# Side-chain changes in a minibinder against a peptidase M23 domain

The target is a peptidase M23 domain-containing protein from Streptomycetaceae.

Target sequence: MYSTVFALVLSSALITAAWPVGPPRPAIVRGWEPPASAYGPGHRGVDLAAPPGTEVRAAAAGRVSFAGPVAGRGVLSVTHPSTGTPPLRTTYEPVRPLVRPGTDVAAGQVVAVVSPDPDSHCTRRCLHWGLRRADTYLNPLSLLHRPPSRLLPLTDPG

Starting binder sequence: MSLIEKFEKAHKPFKKRLDKEKVKGGDKIIKKFKKEFEELVAEGNLDDIQAALDLLFIDYDKILGQ

A model of the two together, with the target as the first chain:
């Protein structure tokens, strides 16, 4: 398992990634707080300061897998090929998508705008940015904080 | 496990925790999500169902992280 994971990480490290908000880099209003269990409380992504109307950019190249309302809020999801099996998927909410499912997008491409949201948890209005592989939520900042690529070799754990 | 089963697995413990912690409006939140999830299932759009599950966890995190 570790060898496959390391190979996928090295492949992901070769992919261009972008902040979904900015420039300038957004403030992180709430950071990554992994839940202790699959269905427990936590924060399965990061919240970035982003008032309504702020342009939202795809964090990596991919194909739009979902764009539309869920529970009265606009949601955009992008699946990123060449990131392993199953591929990584990013999610952005609350947004008004500017692209449709099946559209190919580049890293840094404007794909949505932040929409008004009755959620009052953020004093400055926020974009939730999530990263997932299958049922496992991952810290989306890991797309931006790539390890030195040569330090994650295809090695078996000893 | 189907996406419908994943929703039910996530929904049940979340409701139990909302009740235990006496979260205001918790029953309304669950009812709204259940109704919208059932509408997405009725439309047969699996990508919409997966997005609803992702959003369910986002809202659970916001509510329980308070």
């Amino acid at each position: 398992m570790y060898s496959t994971v390391f190979a996928l990480v090295l492949s992901s490290a070769l992919i261009t990634a972008a902040w979904p908000v900015g420039p300038p880099r957004p403030a992180i209003v709430r950071g990554w707080e992994p839940p202790a269990s699959a269905y427990g409380p936590g924060h399965r992504g990061v919240d970035l300061a982003a008032p309504p109307g702020t342009e939202v950019r795809a964090a990596a190249a991919g194909r739009v897998s979902f764009a539309g309302p869920v529970a009265g809020r606009g949601v955009l999801s992008v699946t990123h090929p060449s990131t392993g099996t199953p591929p990584l998927r990013t999610t952005y909410e609350p947004v008004r998508p500017l692209v449709r499912p099946g559209t190919d997008v580049a890293a840094g491409q404007v794909v949505a705008v932040v929409s008004p949201d009755p959620d009052s948890h953020c004093t400055r209005r926020c974009l939730h940015w999530g990263l997932r592989r299958a049922d496992t939520y991952l810290n989306p900042l890991s797309l931006l904080h790539r390890p030195p690529s040569r330090l994650l070799p295809l090695t078996d754990p000893g | 496990m189907s996406l419908i089963e994943k929703f039910e697995k996530a929904h049940k413990p979340f409701k139990k925790r909302l009740d235990k912690e006496k979260v205001k409006g918790g029953d309304k939140i669950i009812k709204k999500f259940k109704k919208e999830f059932e509408e997405l299932v009725a439309e047969g759009n699996l990508d919409d169902i997966q997005a609803a599950l992702d959003l369910l966890f986002i809202d659970y995190d916001k509510i329980l992280g308070q």

All structures and binding effects described here come from computation, and none has been measured.

## Helices 2 and 3 against the target's strands and nearby loops

Trial 1 makes two changes in the binder's helix 3, D47I and L55Y, and predicted binding is reduced. In the starting design, D47 only grazes the target's S65, F66 and R89, while L55 rests against its V70, V75 and E93. The variant cannot be placed reliably on the target, so there are no new contacts to inspect. Tyrosine may be too large for the space around position 55, but the pair does not show which change is responsible.

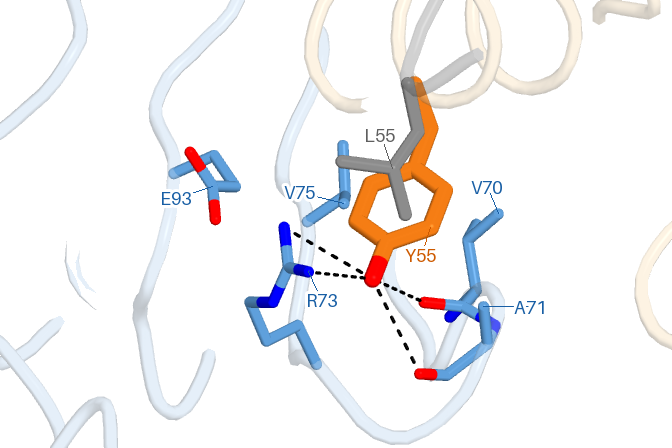
L55Y near the target's V70, V75 and E93, with the old side chain in gray, the new one in orange and target residues in blue. Here and below, any dashes link polar atoms that lie close in one sampled model; the text follows the consensus of the predictions, so the two can differ.

Trial 2 puts E36W into helix 2 of the starting design, and the result is predicted to bind worse. The glutamate hydrogen-bonds to the backbone of the target's A71, in a loop. With tryptophan the binding geometry is uncertain. A plausible reading is that a large, rigid ring suits this close approach to the backbone less well than a polar side chain does.

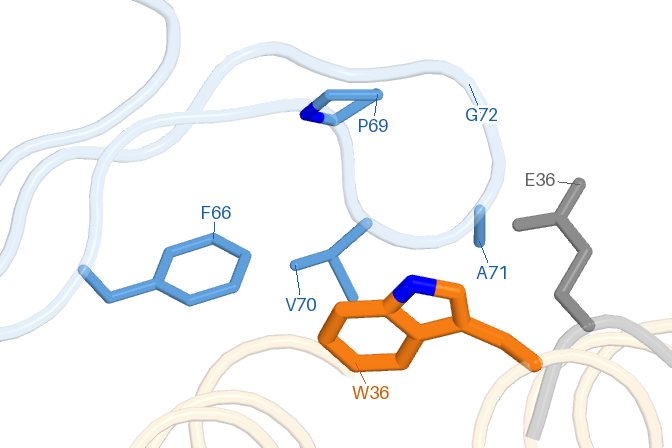
E36W beside the target's P69, V70, A71 and G72.

Trial 3 tests D47A alone, which is inferior by the score. Although the aspartate makes only marginal contact at this stage, the alanine variant yields no dependable complex, so the contacts do not explain the loss. Since replacing D47 can hurt by itself, the first trial cannot be blamed on L55Y alone. The starting design remains the running best.

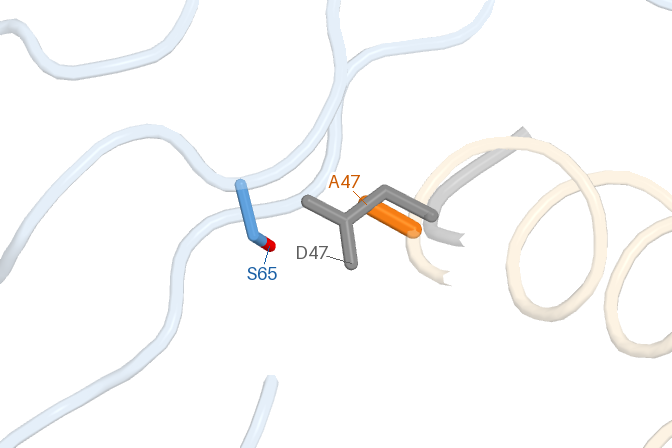
D47A next to the target's S65.

Trial 4 combines E36S and L55S, and predicted binding is improved. S36 keeps the hydrogen bond to the backbone of the target's A71. S55 still touches the target's V70, but trades the leucine's packing against V75 and E93 for hydrogen bonds to R73 and E93. Elsewhere, the binder's K32 gains a salt bridge to the target's D119, and the binder's K62 loses one to E93. A small hydroxyl group may suit this partly charged patch better than leucine, though neither serine is tested alone. Both are carried forward.

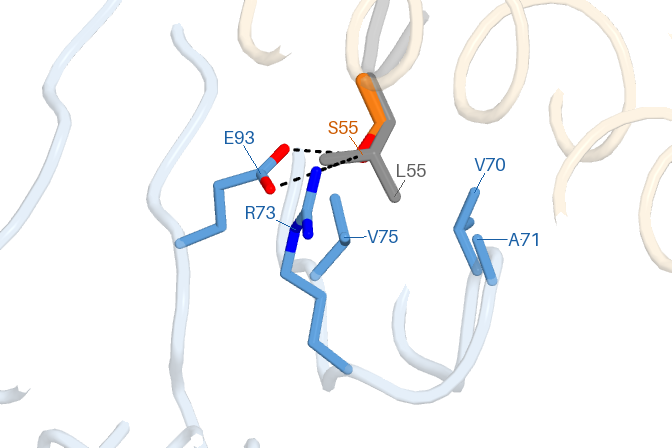
L55S among the target's V70, R73, V75 and E93.

Trial 5, I58V in helix 3, is expected to enhance affinity. Isoleucine lies against the target's E93, H121 and H128. Valine, one carbon smaller, keeps E93 and H128 and gives up H121, while the binder's K9 also loses contact with the target's Y39. Lost contacts do not account for a gain, though the smaller branched side chain may fit a tight space with less strain. V58 joins the running best.

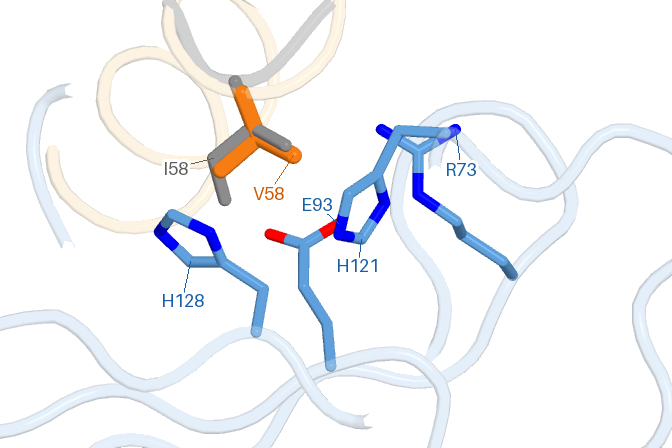
I58V with the target's E93, H121 and H128.

## Helix 3 and the target's arginines

With Q50E in trial 6, the binder is predicted to bind worse. Glutamine sits against the target's R89 and R132. Glutamate forms a salt bridge with R132, but it also brings a negative charge close to the target's D135. That repulsion, along with the lost R89 packing, probably outweighs the new ion pair: an added charge has to suit all of its neighbors. Q50 stays.

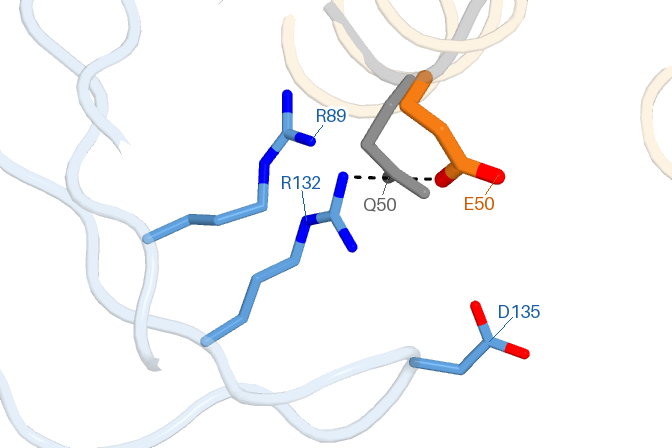
Q50E near the target's R89, R132 and D135.

Trial 7 introduces F57D, and predicted binding is sharply reduced. The phenylalanine ring nestles against the target's Y39, R44 and Y137, where aromatic rings and an arginine offer broad surfaces to pack on. No trustworthy arrangement emerges for the aspartate variant. Despite the nearby positive charge, a short carboxylate presumably cannot replace that packing, and it is costly to strip of water. F57 is retained.

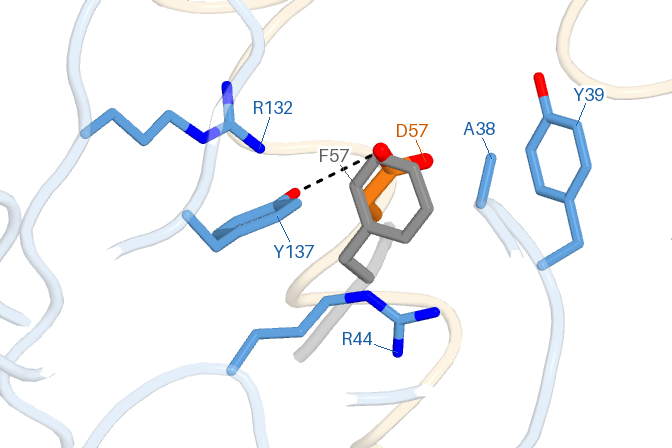
F57D among the target's Y39, R44 and Y137.

Trial 8 makes the change D47N, which is expected to reduce affinity. In the running best, D47 is now more engaged than it was at the start: it touches the target's S65 and makes both a backbone hydrogen bond and a salt bridge with R89. Asparagine holds no stable contact with the target.

Other contacts shift too. The binder's D54 gains a hydrogen bond to the target's T91 and its L64 meets P41, while its K32 ends up near the like-charged R73. Because asparagine is nearly the same size as aspartate, the negative charge is the likely requirement, which also fits the alanine and isoleucine variants. D47 stays.

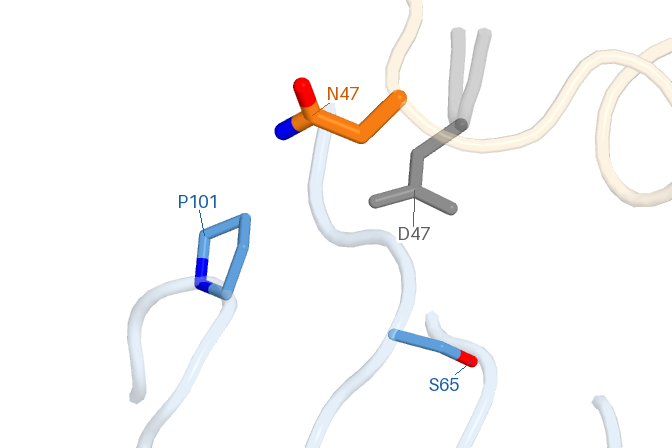
D47N near the target's S65 and P101, with the old binder laid onto the new pose.

## Helices 1 and 2 at the target's F66, A71 and Y39

Trial 9, L40F in helix 2, is far superior by the score. Leucine scarcely reaches the target's F66 and V70, whereas phenylalanine packs against both. The binder's K9 also regains its contact with the target's Y39. The larger ring probably fills a gap over this hydrophobic patch and shields more nonpolar surface from water. F40 is carried forward.

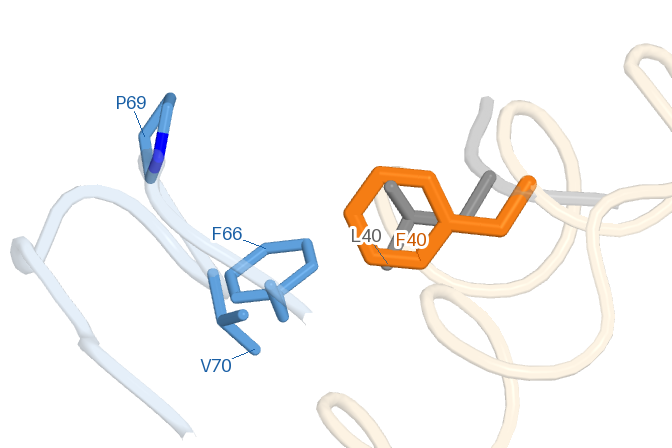
L40F facing the target's F66, P69 and V70.

Trial 10 brings P13I into helix 1, and predicted binding is improved. Proline only brushes the target's Y39, while isoleucine settles against it alongside the binder's K9 and A10. Better coverage of the tyrosine may explain the gain. So may the removal of a proline, which lacks the backbone NH used in helical hydrogen bonding. I13 becomes part of the running best.

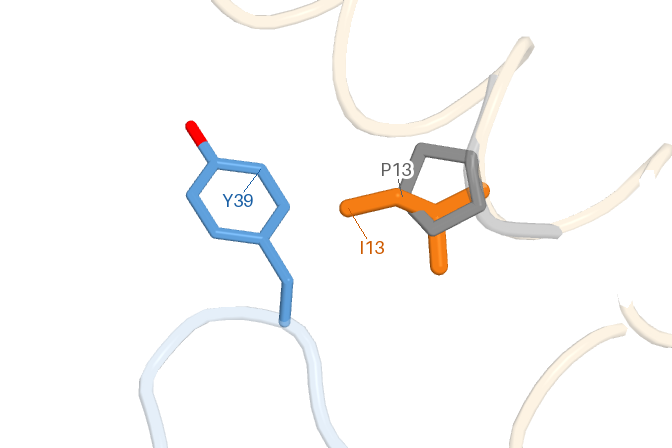
P13I beside the target's Y39.

In trial 11, K32L in helix 2 leaves predicted binding essentially unchanged. Both side chains lie against the target's A71, and the binder's S36 picks up a contact with the target's V70. The earlier salt bridge from K32 to the target's D119 is already absent from the running best, so the lysine seems to contribute mainly its hydrocarbon stem, which leucine can match. The change is not kept.

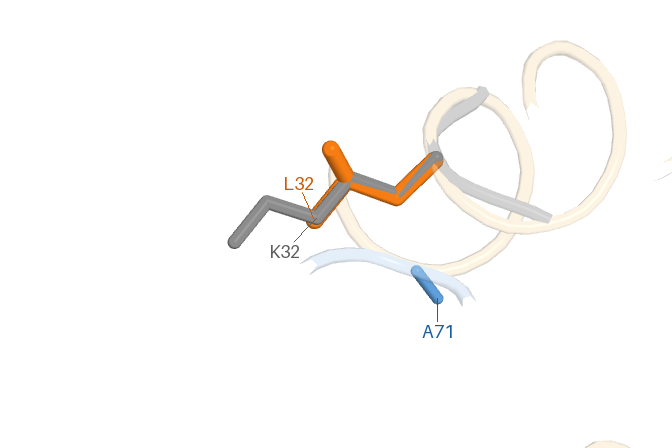
K32L next to the target's A71.

## The binder's position 62 and the target's H121 loop

Trial 12 tries K62M, near the end of helix 3, and it comes out about level by the score. Methionine leans on the target's H121 just as lysine does. K62 lost its salt bridge to the target's E93 in trial 4, which may be why removing its charge costs nothing apparent. The running best keeps lysine.

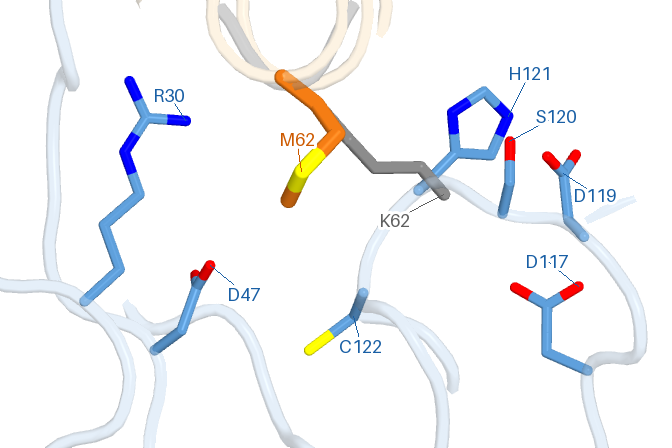
K62M with the target's H121 and nearby R30, D117 and D119.

Trial 13, K62R, is predicted to bind about as well as the running best. Arginine preserves the charge and the contact with the target's H121, but its guanidinium group finds no new partner. Lysine, methionine and arginine are all long and flexible, which appears to be enough here. K62 again stays.

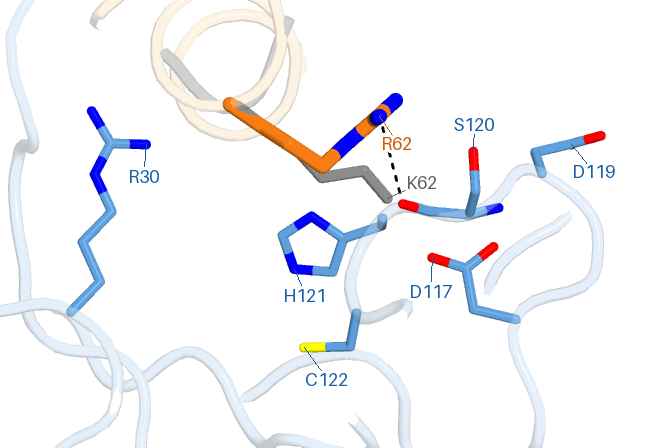
K62R with the target's D119, S120, H121 and C122.

## Around the target's Y39 and P41 loop

Trial 14 makes the change I13K in helix 1, with no clear effect on predicted binding. Lysine packs against the target's Y39 as isoleucine does, presumably through its methylene groups. This suggests that the benefit of P13I comes from reaching the ring or removing proline, with no special need for isoleucine. I13 remains in place.

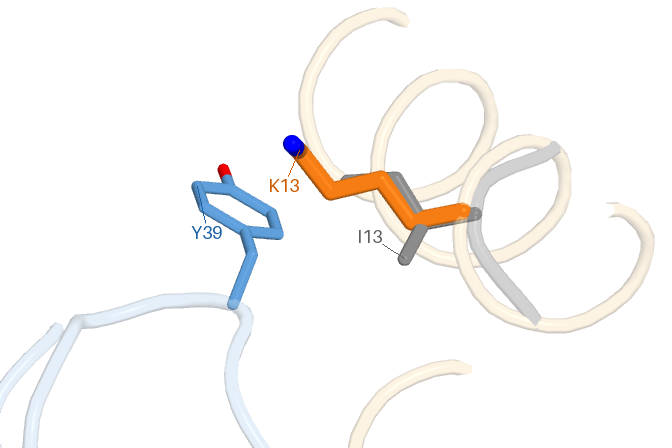
I13K beside the target's Y39.

In trial 15, A10V is expected to leave affinity about the same. Either residue at this helix 1 position touches the target's Y39. With valine, however, the binder's F57 loses its packing against Y39, and the binder's K6 loses its packing against D135. The extra bulk may simply displace neighboring contacts, and A10 is kept.

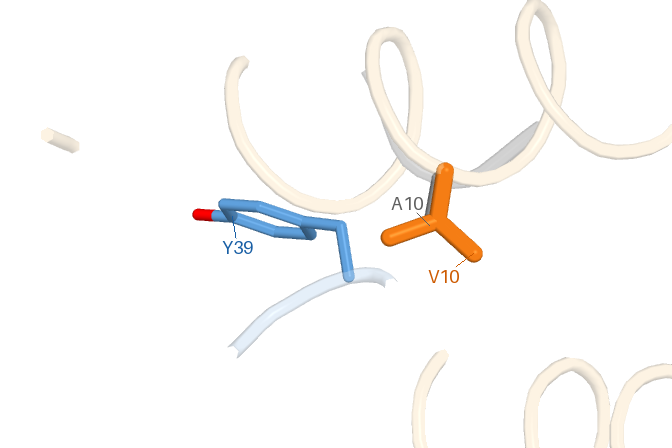
A10V against the target's Y39.

Trial 16 places L64Y at the end of helix 3, and predicted binding is effectively unchanged. Tyrosine packs against the target's P41, which leucine hardly reaches, but the binder's Y60 stops packing against the target's Y39. Aromatic rings often pair well with proline, yet here the gain and loss may cancel. The running best keeps L64.

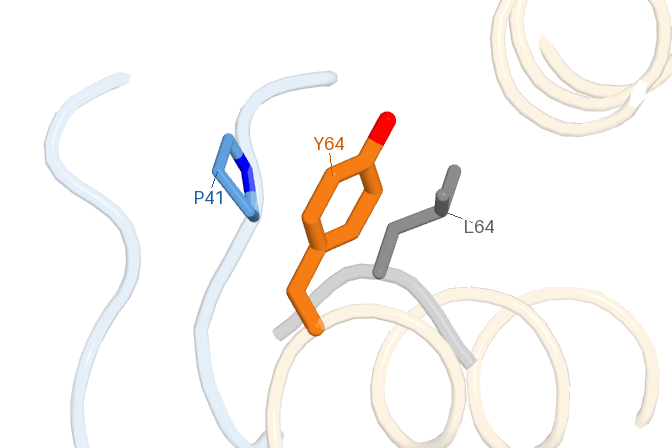
L64Y near the target's P41.

Trial 17, Y60W in helix 3, is neither superior nor inferior by the score. Tyrosine hydrogen-bonds to the backbone of the target's Y39 and lies along Y39, G40 and P41. Tryptophan retains only the packing against Y39. The binder also loses K6's packing against the target's D135 and D61's hydrogen bond to the G42 backbone. The contacts do not explain why these losses are tolerated. Y60 stays.

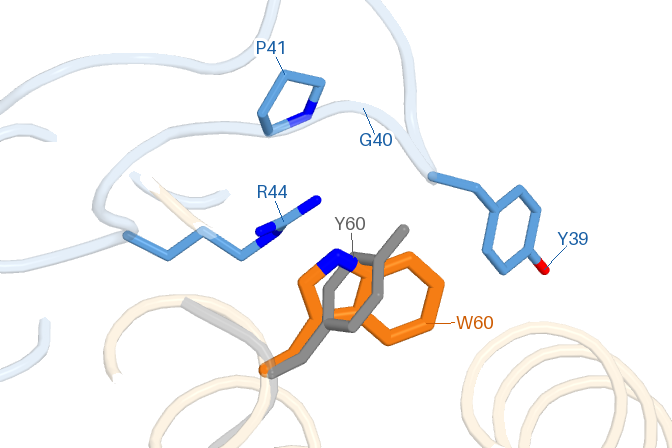
Y60W along the target's Y39, G40 and P41.

## The whole interface

The overall best is the design from trial 10, which carries P13I, E36S, L40F, L55S and I58V. It is predicted to bind far better than the start, and its interface is modelled with confidence.

Best binder sequence: MSLIEKFEKAHKIFKKRLDKEKVKGGDKIIKKFKKSFEEFVAEGNLDDIQAALDSLFVDYDKILGQ

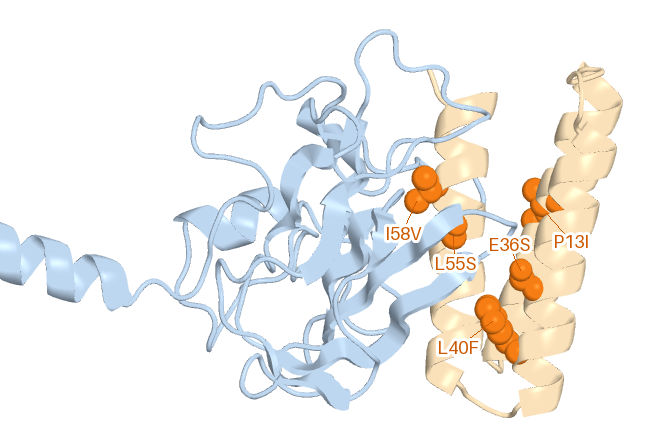
The whole final complex, with the target in pale blue, the binder in pale orange and the side chains that differ from the start as orange spheres.

The predictions favor aromatic packing at two binder positions. Phenylalanine at 40 covers the target's F66 and V70, and phenylalanine at 57 lies against its Y39, R44 and Y137. Smaller side chains are favored near the target's E93: valine over isoleucine at 58, and serine at 55, although the evidence for S55 is shared with S36 at the target's A71 backbone.

On the polar side, the predictions favor aspartate at binder position 47, facing the target's R89, and neutral glutamine over glutamate at 50, near the target's D135. The binder's D54, D59 and D61 form modelled salt bridges with the target's R132, R73 and R44 respectively, and its K6 pairs with D135, but no trial changes these residues.

Binder position 13 does about equally well with isoleucine or lysine against the target's Y39, and positions 10, 32, 60, 62 and 64 accept the alternatives tried without a predicted gain. The predictions argue against proline at 13, tryptophan at 36, a neutral residue at 47, a negative charge at 50 and, most strongly, aspartate in place of the ring at 57.